# Reading an antibody's interface with ParE

The surface this antibody covers is a helical patch and its neighbouring loops and strands on ParE, a plasmid stabilization system protein from Roseobacteraceae. Every structure and binding outcome here is a computational estimate, and none has been measured.

Target sequence: MRVVYLRSAAADLRWLRSYYGRVFPDGVPKARAAVRRMESLLLDNPFIGTATHRPEVRRLRIARTPFFVLYRPAPERIEILRVIDSRSLDSTIEAD

Starting antibody Fv: VH: QVQLVESGGGVVQPGGSLRLSCAASGFTFSSYNMHWVRQVPGKGLEWVAIIADDDGEEYYADSVQGRFTISRDNSKKTLFLRMNSLRAEDTAVYYCAKKEKKGSPSYYWGQGTLVTVSS VL: DIQMTQSPSTLSASVGDRVTITCRASQGISNYLAWYQQKPGKAPKLLIYKASTLESGVPSRFSGSGSGTEFTLTITSLQPEDFATYYCQQRYNSETFGQGTKVEIK

The predicted pose of the binder on its target:
Amino acid sequence: MRVVYLRSAAADLRWLRSYYGRVFPDGVPKARAAVRRMESLLLDNPFIGTATHRPEVRRLRIARTPFFVLYRPAPERIEILRVIDSRSLDSTIEAD
Amino acid sequence: QVQLVESGGGVVQPGGSLRLSCAASGFTFSSYNMHWVRQVPGKGLEWVAIIADDDGEEYYADSVQGRFTISRDNSKKTLFLRMNSLRAEDTAVYYCAKKEKKGSPSYYWGQGTLVTVSS
Amino acid sequence: DIQMTQSPSTLSASVGDRVTITCRASQGISNYLAWYQQKPGKAPKLLIYKASTLESGVPSRFSGSGSGTEFTLTITSLQPEDFATYYCQQRYNSETFGQGTKVEIK
Repeated sequence: MRVVYLRSAAADLRWLRSYYGRVFPDGVPKARAAVRRMESLLLDNPFIGTATHRPEVRRLRIARTPFFVLYRPAPERIEILRVIDSRSLDSTIEAD
Repeated sequence: QVQLVESGGGVVQPGGSLRLSCAASGFTFSSYNMHWVRQVPGKGLEWVAIIADDDGEEYYADSVQGRFTISRDNSKKTLFLRMNSLRAEDTAVYYCAKKEKKGSPSYYWGQGTLVTVSS
Repeated sequence: DIQMTQSPSTLSASVGDRVTITCRASQGISNYLAWYQQKPGKAPKLLIYKASTLESGVPSRFSGSGSGTEFTLTITSLQPEDFATYYCQQRYNSETFGQGTKVEIK
């Protein structure tokens, strides 16, 4: 089992890394570590996130960050669909 | 060799409290997420709680949220489950578990400790 | 929530028999199904995941099939070490187990 970032989530992460690297560079290593811990938890139990209106999609806050992921547990992988800053207008977006 | 040994089970009345412990050895305890899973005798398994490695974010099944607390002491290589407001449906054998490795579908399990919630 | 129902609850068989256990989900779960074996006093052991994929080290006499709502575990030549309780588990939207099937010596 592995964590896979779909195209939309990879784009979210690329934008966030670029923005954080310019604005809050001291926070980048902590954010990276928090993402790795979130991935480890999801690999251990894919269902720790809260349910959304779509039964196959879940939401999980990345602990100690303002970010959350929308993700889908699949038989052989965890599919990350979005990475969203909870402080932005996009934070009201649910899966789909 | 990985060993997980649960203790602290017993008989308790509804509304009562218990604290379970799990002594771990044979692996770098602080580097692993740790799990509590339970099994009603003659029934299937139910995930109860997980605590992240090292500094430990905690996650709970809906059935125990607000009543149970998972914790860890990495210096003593010990995992805990404090159970409050116990109900008859909490009667089960409680297992301490860890994944064999990250992404593995398989766990190492303890021997379990029985909790009976009965009048 | 998704309920998992196994049949039979108990099955008596002899060494060498072909054994079939079924698991039904209350709604479609695609192939998000696992099978476990548990012997008395021991923790459960994963046999099959994704409905039909054998876990490493599991003998080839075990096989799984099905999708959607109906799934089957088959043991093609029962061995003495296969007398145990077997559980199915859905992983579609949570982790829900069936009630178990005990395979006993006839």

Numbering runs sequentially along each chain. Antibody positions are marked heavy or light; unmarked ones belong to the target. Each round is compared with the parent sequence, the best design up to that point.

## Across both chains

Round 1. Heavy E57 rests on A63, light Y32 on P73 through P75, and light E95 on F47, while the backbone of light N93 hydrogen-bonds to R58. Should heavy E57Q with light Y32M, N93W and E95Q go into affinity maturation?

Prediction: No, binding seems badly undermined. No credible complex emerges, and the four substitutions cannot be judged separately.

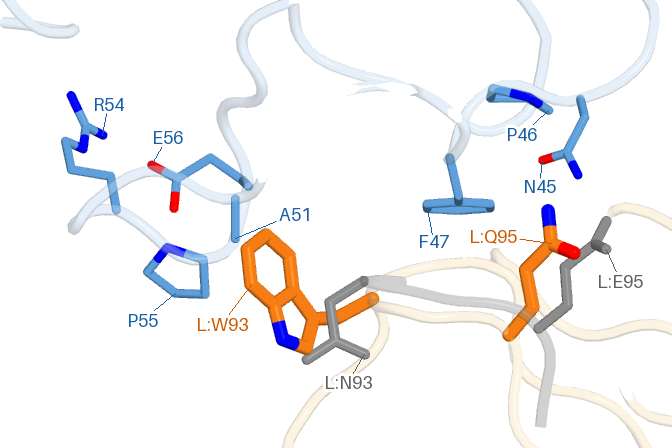
Light N93W and E95Q laid onto the parent pose near N45, P46 and F47, with old side chains gray, new ones orange and target residues blue. Dashes in these pictures mark polar contacts in a single prediction; the text counts only contacts that most of the models share.

Round 2. Heavy N33 hydrogen-bonds to S40 and D44, light Y32 covers P75, and light Y92 and S94 graze F47. Before we order heavy N33Y with light Y32R, Y92F and S94K, do they hurt binding?

Prediction: Yes, severely, and the model cannot place the antibody reliably. Tyrosine may crowd the small polar site at heavy 33, though any of the four could contribute.

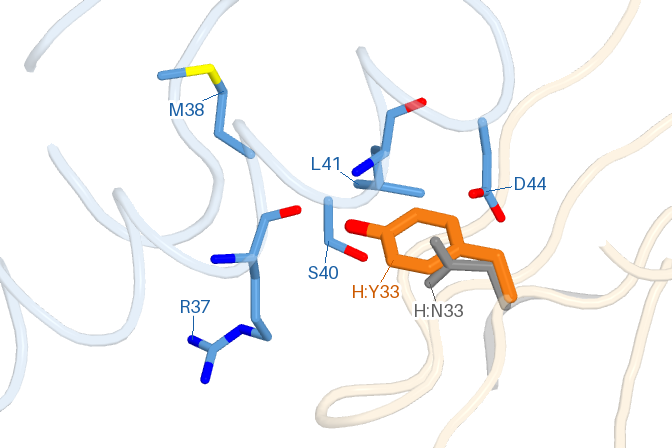
Heavy N33Y laid onto the parent pose beside S40, L41 and D44.

Round 3. Heavy Y59 lies against L41, I48 and L60, and heavy Y107 hydrogen-bonds to the D44 backbone. Light Y32 and R91 meet P75 and F47 respectively. Would heavy Y59F and Y107H with light Y32L and R91E hurt the grip?

Prediction: Yes, they would weaken it greatly, leaving the binding position uncertain. Three altered tyrosines and a reversed charge offer too many explanations to choose among.

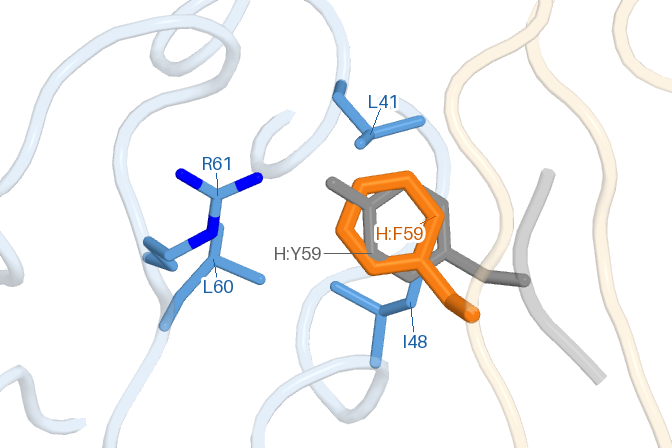
Heavy Y59F beside L41, I48 and L60.

## Around D44, F47 and P75

Round 4. Light R91 leans on F47. What is your assessment: does light R91G alone damage binding?

Prediction: It does, heavily, and no dependable pose remains. Glycine removes the whole side chain, which may both cover the aromatic ring and brace its own loop.

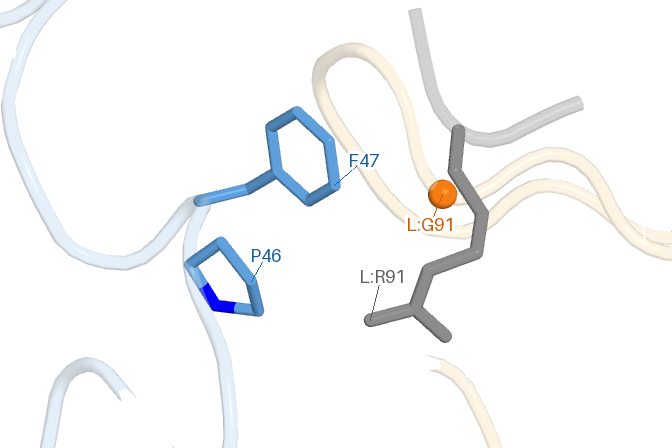
Light R91G laid onto the parent pose near P46 and F47.

Round 5. Light Y32 hydrogen-bonds to the P73 backbone and covers A74 and P75. Would dropping light Y32H from the panel mean missing a better binder?

Prediction: No, it binds about the same. Histidine keeps only the P75 contact, and heavy D54 gains a salt bridge to R37. A flat ring against proline may be enough here.

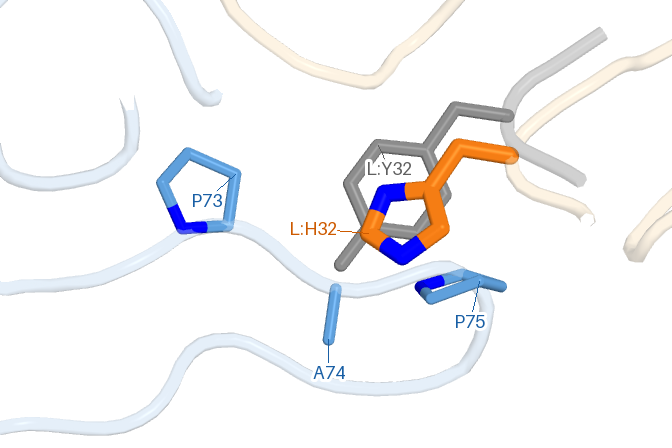
Light Y32H beside P73, A74 and P75.

Round 6. Heavy K99 sits against D44. Should heavy K99G go into affinity maturation?

Prediction: No, it seems to undermine binding severely, with no convincing complex. Lysine probably supplies both packing and a favourable positive charge near the buried aspartate, and glycine supplies neither.

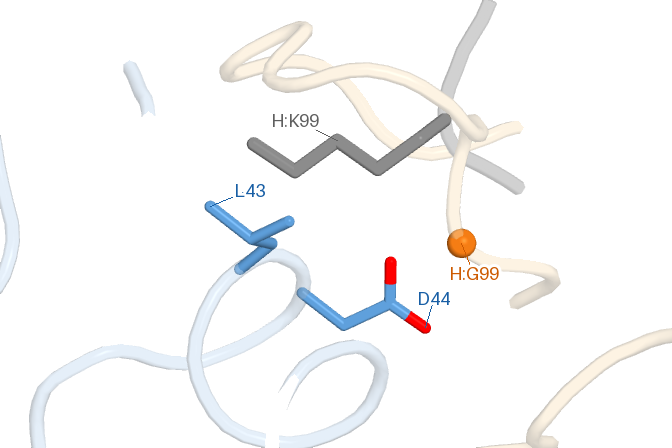
Heavy K99G near L43 and D44.

Round 7. Light E95 touches F47. Before light E95T goes on the order sheet, does it hurt binding?

Prediction: No, it helps, and this becomes the parent sequence. Threonine still touches F47, perhaps suiting that nonpolar ring better than a charged carboxylate does. Elsewhere, heavy D54 pairs with R37 and R64, while heavy D55 loses R64, light K50 loses P75 and light R91 loses F47, so the cause may not be purely local.

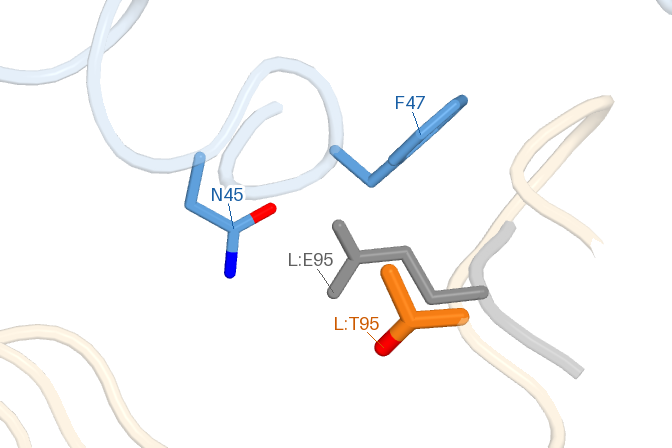
Light E95T beside N45 and F47.

## The heavy loops and their light neighbours

Round 8. Heavy K102, in CDR-H3, has no lasting contact with the target. Would heavy K102R hurt the grip?

Prediction: No, binding should hold steady. Arginine finds no partner either, which probably explains the result, although heavy D55 picks up a salt bridge to R37. The parent sequence stays.

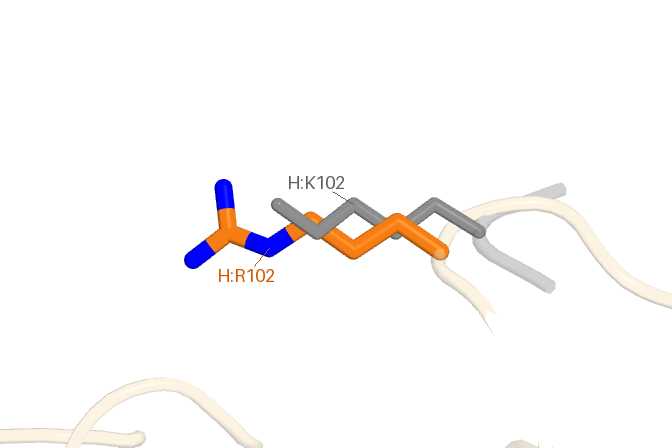
Heavy K102R, with no target residue close enough to draw.

Round 9. Heavy D54 forms salt bridges with R37 and R64, whereas heavy E58, K102 and P105 hold nothing consistently. Do heavy D54N, E58Q, K102R and P105L together damage binding?

Prediction: They don't; binding improves greatly, and all four enter the parent sequence. Heavy R102 now pairs with E39 and lies against L43, despite the like charge of R36 nearby. Heavy L105 brushes M1, and heavy G103 makes a backbone hydrogen bond with it. Heavy N54 still touches R37, whose salt bridge passes to heavy D53; heavy Q58 remains uninvolved. Since the arginine alone changed little, the combination may reseat CDR-H3.

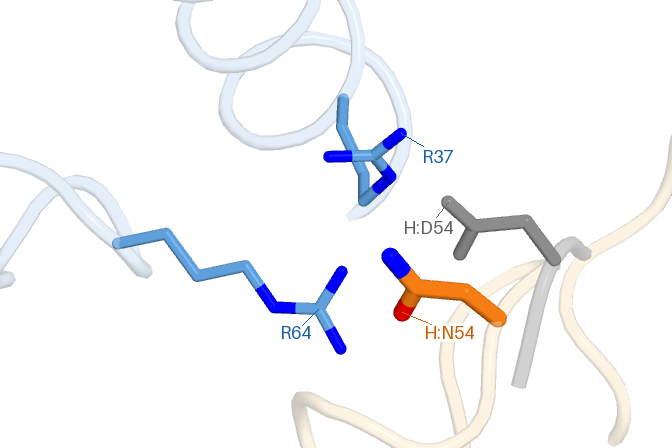
Heavy D54N beside R37 and R64.

Round 10. Heavy N33 hydrogen-bonds to S40 and D44, heavy D53 pairs with R37, heavy G56 skims R64, and light Y32 covers P75. Would skipping heavy N33S, D53L and G56F with light Y32A mean missing a better binder?

Prediction: No, binding declines sharply and the antibody has no trustworthy placement. Lost polar partners, added bulk and a missing ring are all plausible causes.

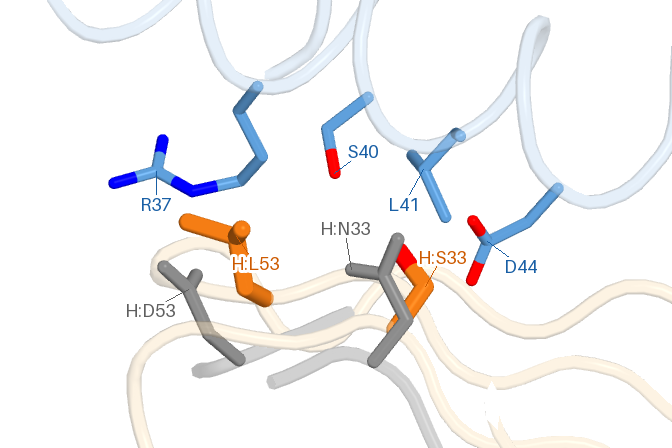
Heavy N33S and D53L laid onto the parent pose near R37, S40 and D44.

Round 11. Heavy R102 holds E39 and L43, heavy L105 brushes M1, and light Y92 and S94 graze F47. Should heavy R102K and L105S with light Y92V and S94P go into affinity maturation?

Prediction: No, binding seems much weaker. Both heavy positions let go, the backbone bond to M1 disappears, and light K50 and R91 lose packing. The new light residues still graze F47, so CDR-H3 is the likelier, though unproven, cause.

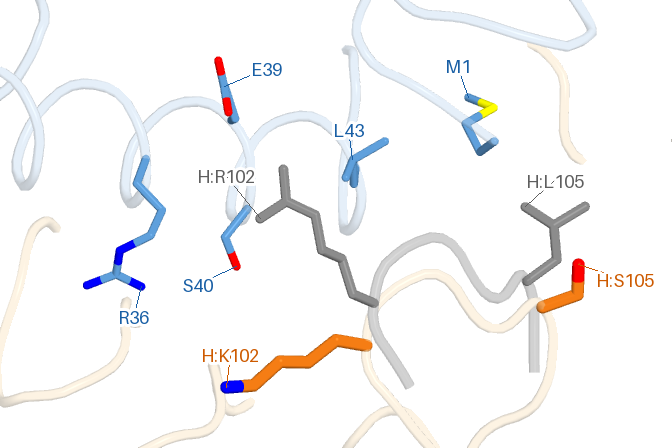
Heavy R102K and L105S near M1, E39 and L43.

Round 12. Heavy N54 touches R37 and light Y49 touches E76, while heavy G56 skims R64 and light S94 skims F47. Before we order heavy N54D and G56Q with light Y49K and S94M, do they hurt binding?

Prediction: No, they are essentially neutral and are left behind. Heavy D54 regains both salt bridges, heavy Q56 meets R64 and light M94 meets F47, but light K49 and K50 lose packing on E76. Gains and losses may cancel.

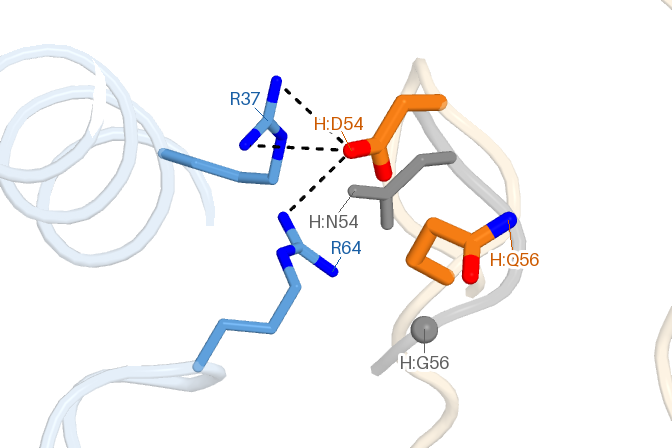
Heavy N54D and G56Q beside R37 and R64.

Round 13. Heavy D55, in CDR-H2, forms a salt bridge with R64. Would heavy D55G hurt the grip?

Prediction: No, it would improve it, and glycine joins the parent sequence. The salt bridge goes and nothing replaces it, so contacts do not explain the gain. Perhaps glycine eases the loop's turn, while an exposed ion pair is worth little.

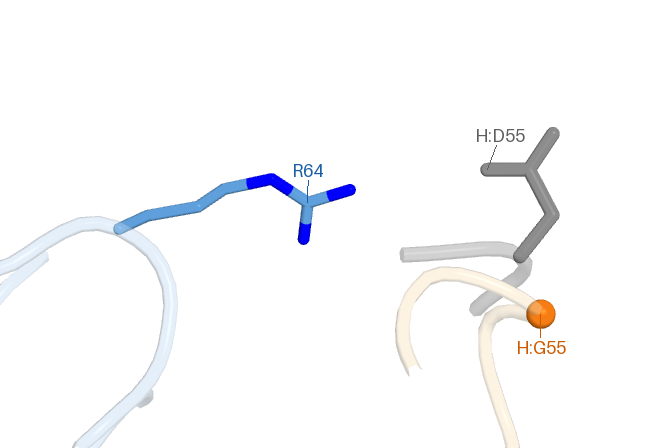
Heavy D55G near R64.

## From the P75 loop to the helix face

Round 14. Light Y32 covers A74 and P75. Does light Y32F damage binding?

Prediction: It doesn't; binding is stable, and the parent sequence stays. Phenylalanine keeps both contacts, suggesting, as histidine did, that the ring matters more than the hydroxyl.

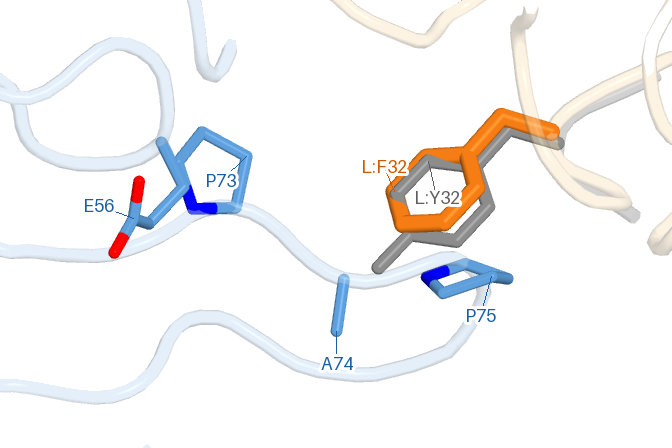
Light Y32F beside P73, A74 and P75.

Round 15. Light K50 lies against P75 and E76, forming a salt bridge with the latter. Would dropping light K50V mean missing a better binder?

Prediction: No, it binds about the same, so lysine stays. Valine touches both residues, and light Y49 also reaches E76. Packing apparently suffices without the charge.

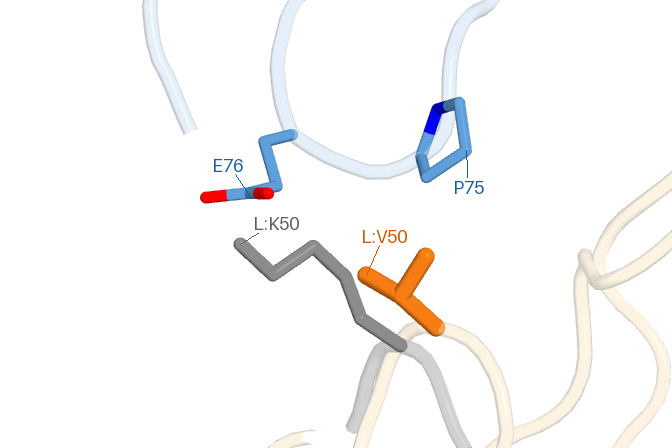
Light K50V beside P75 and E76.

Round 16. Heavy I50 fits against L41 and D44. Should heavy I50M go into affinity maturation?

Prediction: No, it seems to undermine binding. Methionine keeps both contacts and reaches I48, but L41 trades heavy N33 for heavy Y59. A longer, more flexible side chain may unsettle a snug centre.

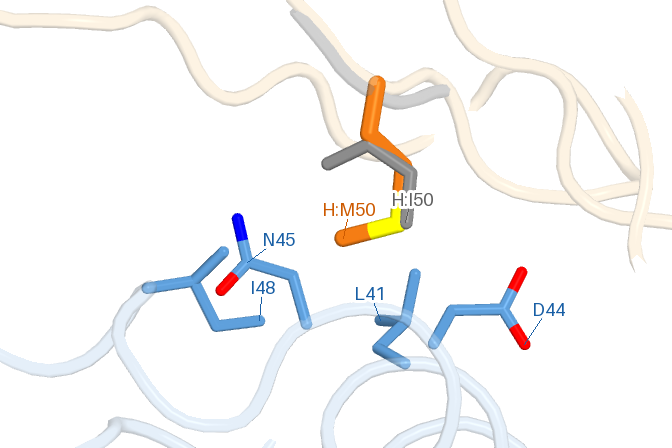
Heavy I50M among L41, D44 and I48.

Round 17. Heavy G56 only skims R64. Before heavy G56S goes on the order sheet, does it hurt binding?

Prediction: No, it is essentially neutral and is not carried forward. Serine merely brushes R37 and R64, probably too lightly to matter.

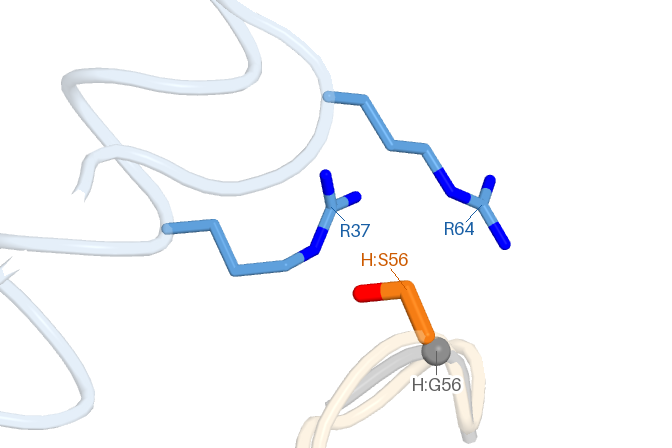
Heavy G56S near R37 and R64.

Round 18. Heavy R102 holds E39 and L43. Light N31 grazes P75, light Y32 covers A74 and P75, and the light N93 backbone bonds to R58. Would heavy R102Q with light N31D, Y32N and N93M hurt the grip?

Prediction: Yes, binding would weaken. Heavy Q102 disengages, light D31 and N32 only graze P75, and light M93 keeps the backbone bond. Losing the arginine, the ring or both is the likely reason.

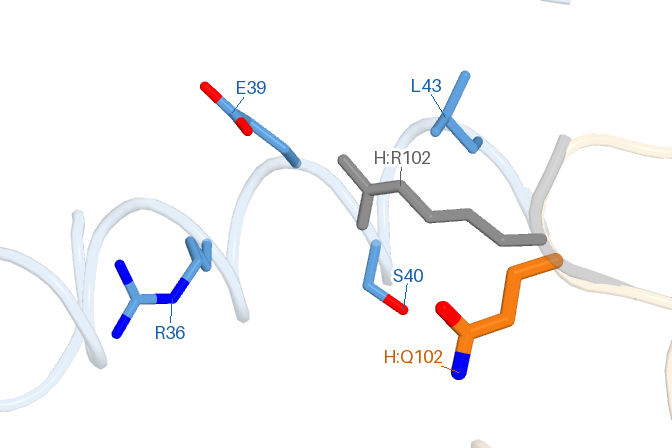
Heavy R102Q near E39 and L43.

## What ParE asks of a binder

The best design comes from round 13 and combines heavy D54N, D55G, E58Q, K102R and P105L with light E95T. It is predicted to bind far better than the start, in a confidently modelled complex.

Final sequence: VH: QVQLVESGGGVVQPGGSLRLSCAASGFTFSSYNMHWVRQVPGKGLEWVAIIADNGGEQYYADSVQGRFTISRDNSKKTLFLRMNSLRAEDTAVYYCAKKEKRGSLSYYWGQGTLVTVSS VL: DIQMTQSPSTLSASVGDRVTITCRASQGISNYLAWYQQKPGKAPKLLIYKASTLESGVPSRFSGSGSGTEFTLTITSLQPEDFATYYCQQRYNSTTFGQGTKVEIK

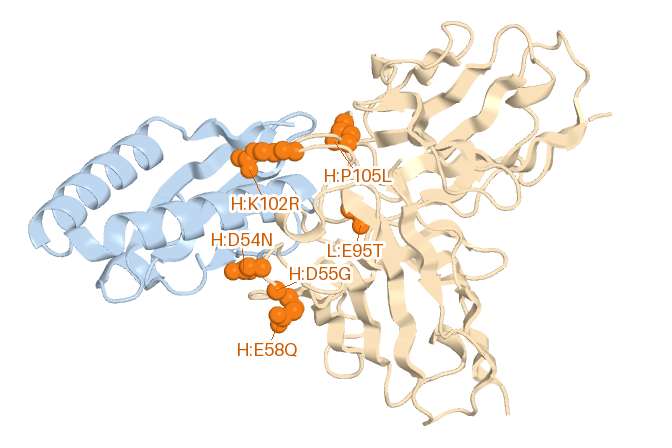
The final complex, with target pale blue, antibody pale orange and side chains differing from the start as orange spheres.

The predictions favor a polar cradle for D44, built from heavy N33, H35, K99 and Y107, beside nonpolar packing on L41 and I48 from heavy W47, I50 and Y59. Around F47 they favor keeping light R91 and placing a small, uncharged threonine at light 95. Over P75, light 32 accepts each aromatic ring tried singly. At the edges, heavy D53 pairs with R37, and heavy R102 reaches E39 and L43, though only with accompanying substitutions.

They argue against glycine at heavy 99 or light 91, against methionine at heavy 50, and against changing several central contacts at once. Peripheral salt bridges look less valuable: predicted binding holds without the one from light K50 and improves when heavy D55 becomes glycine.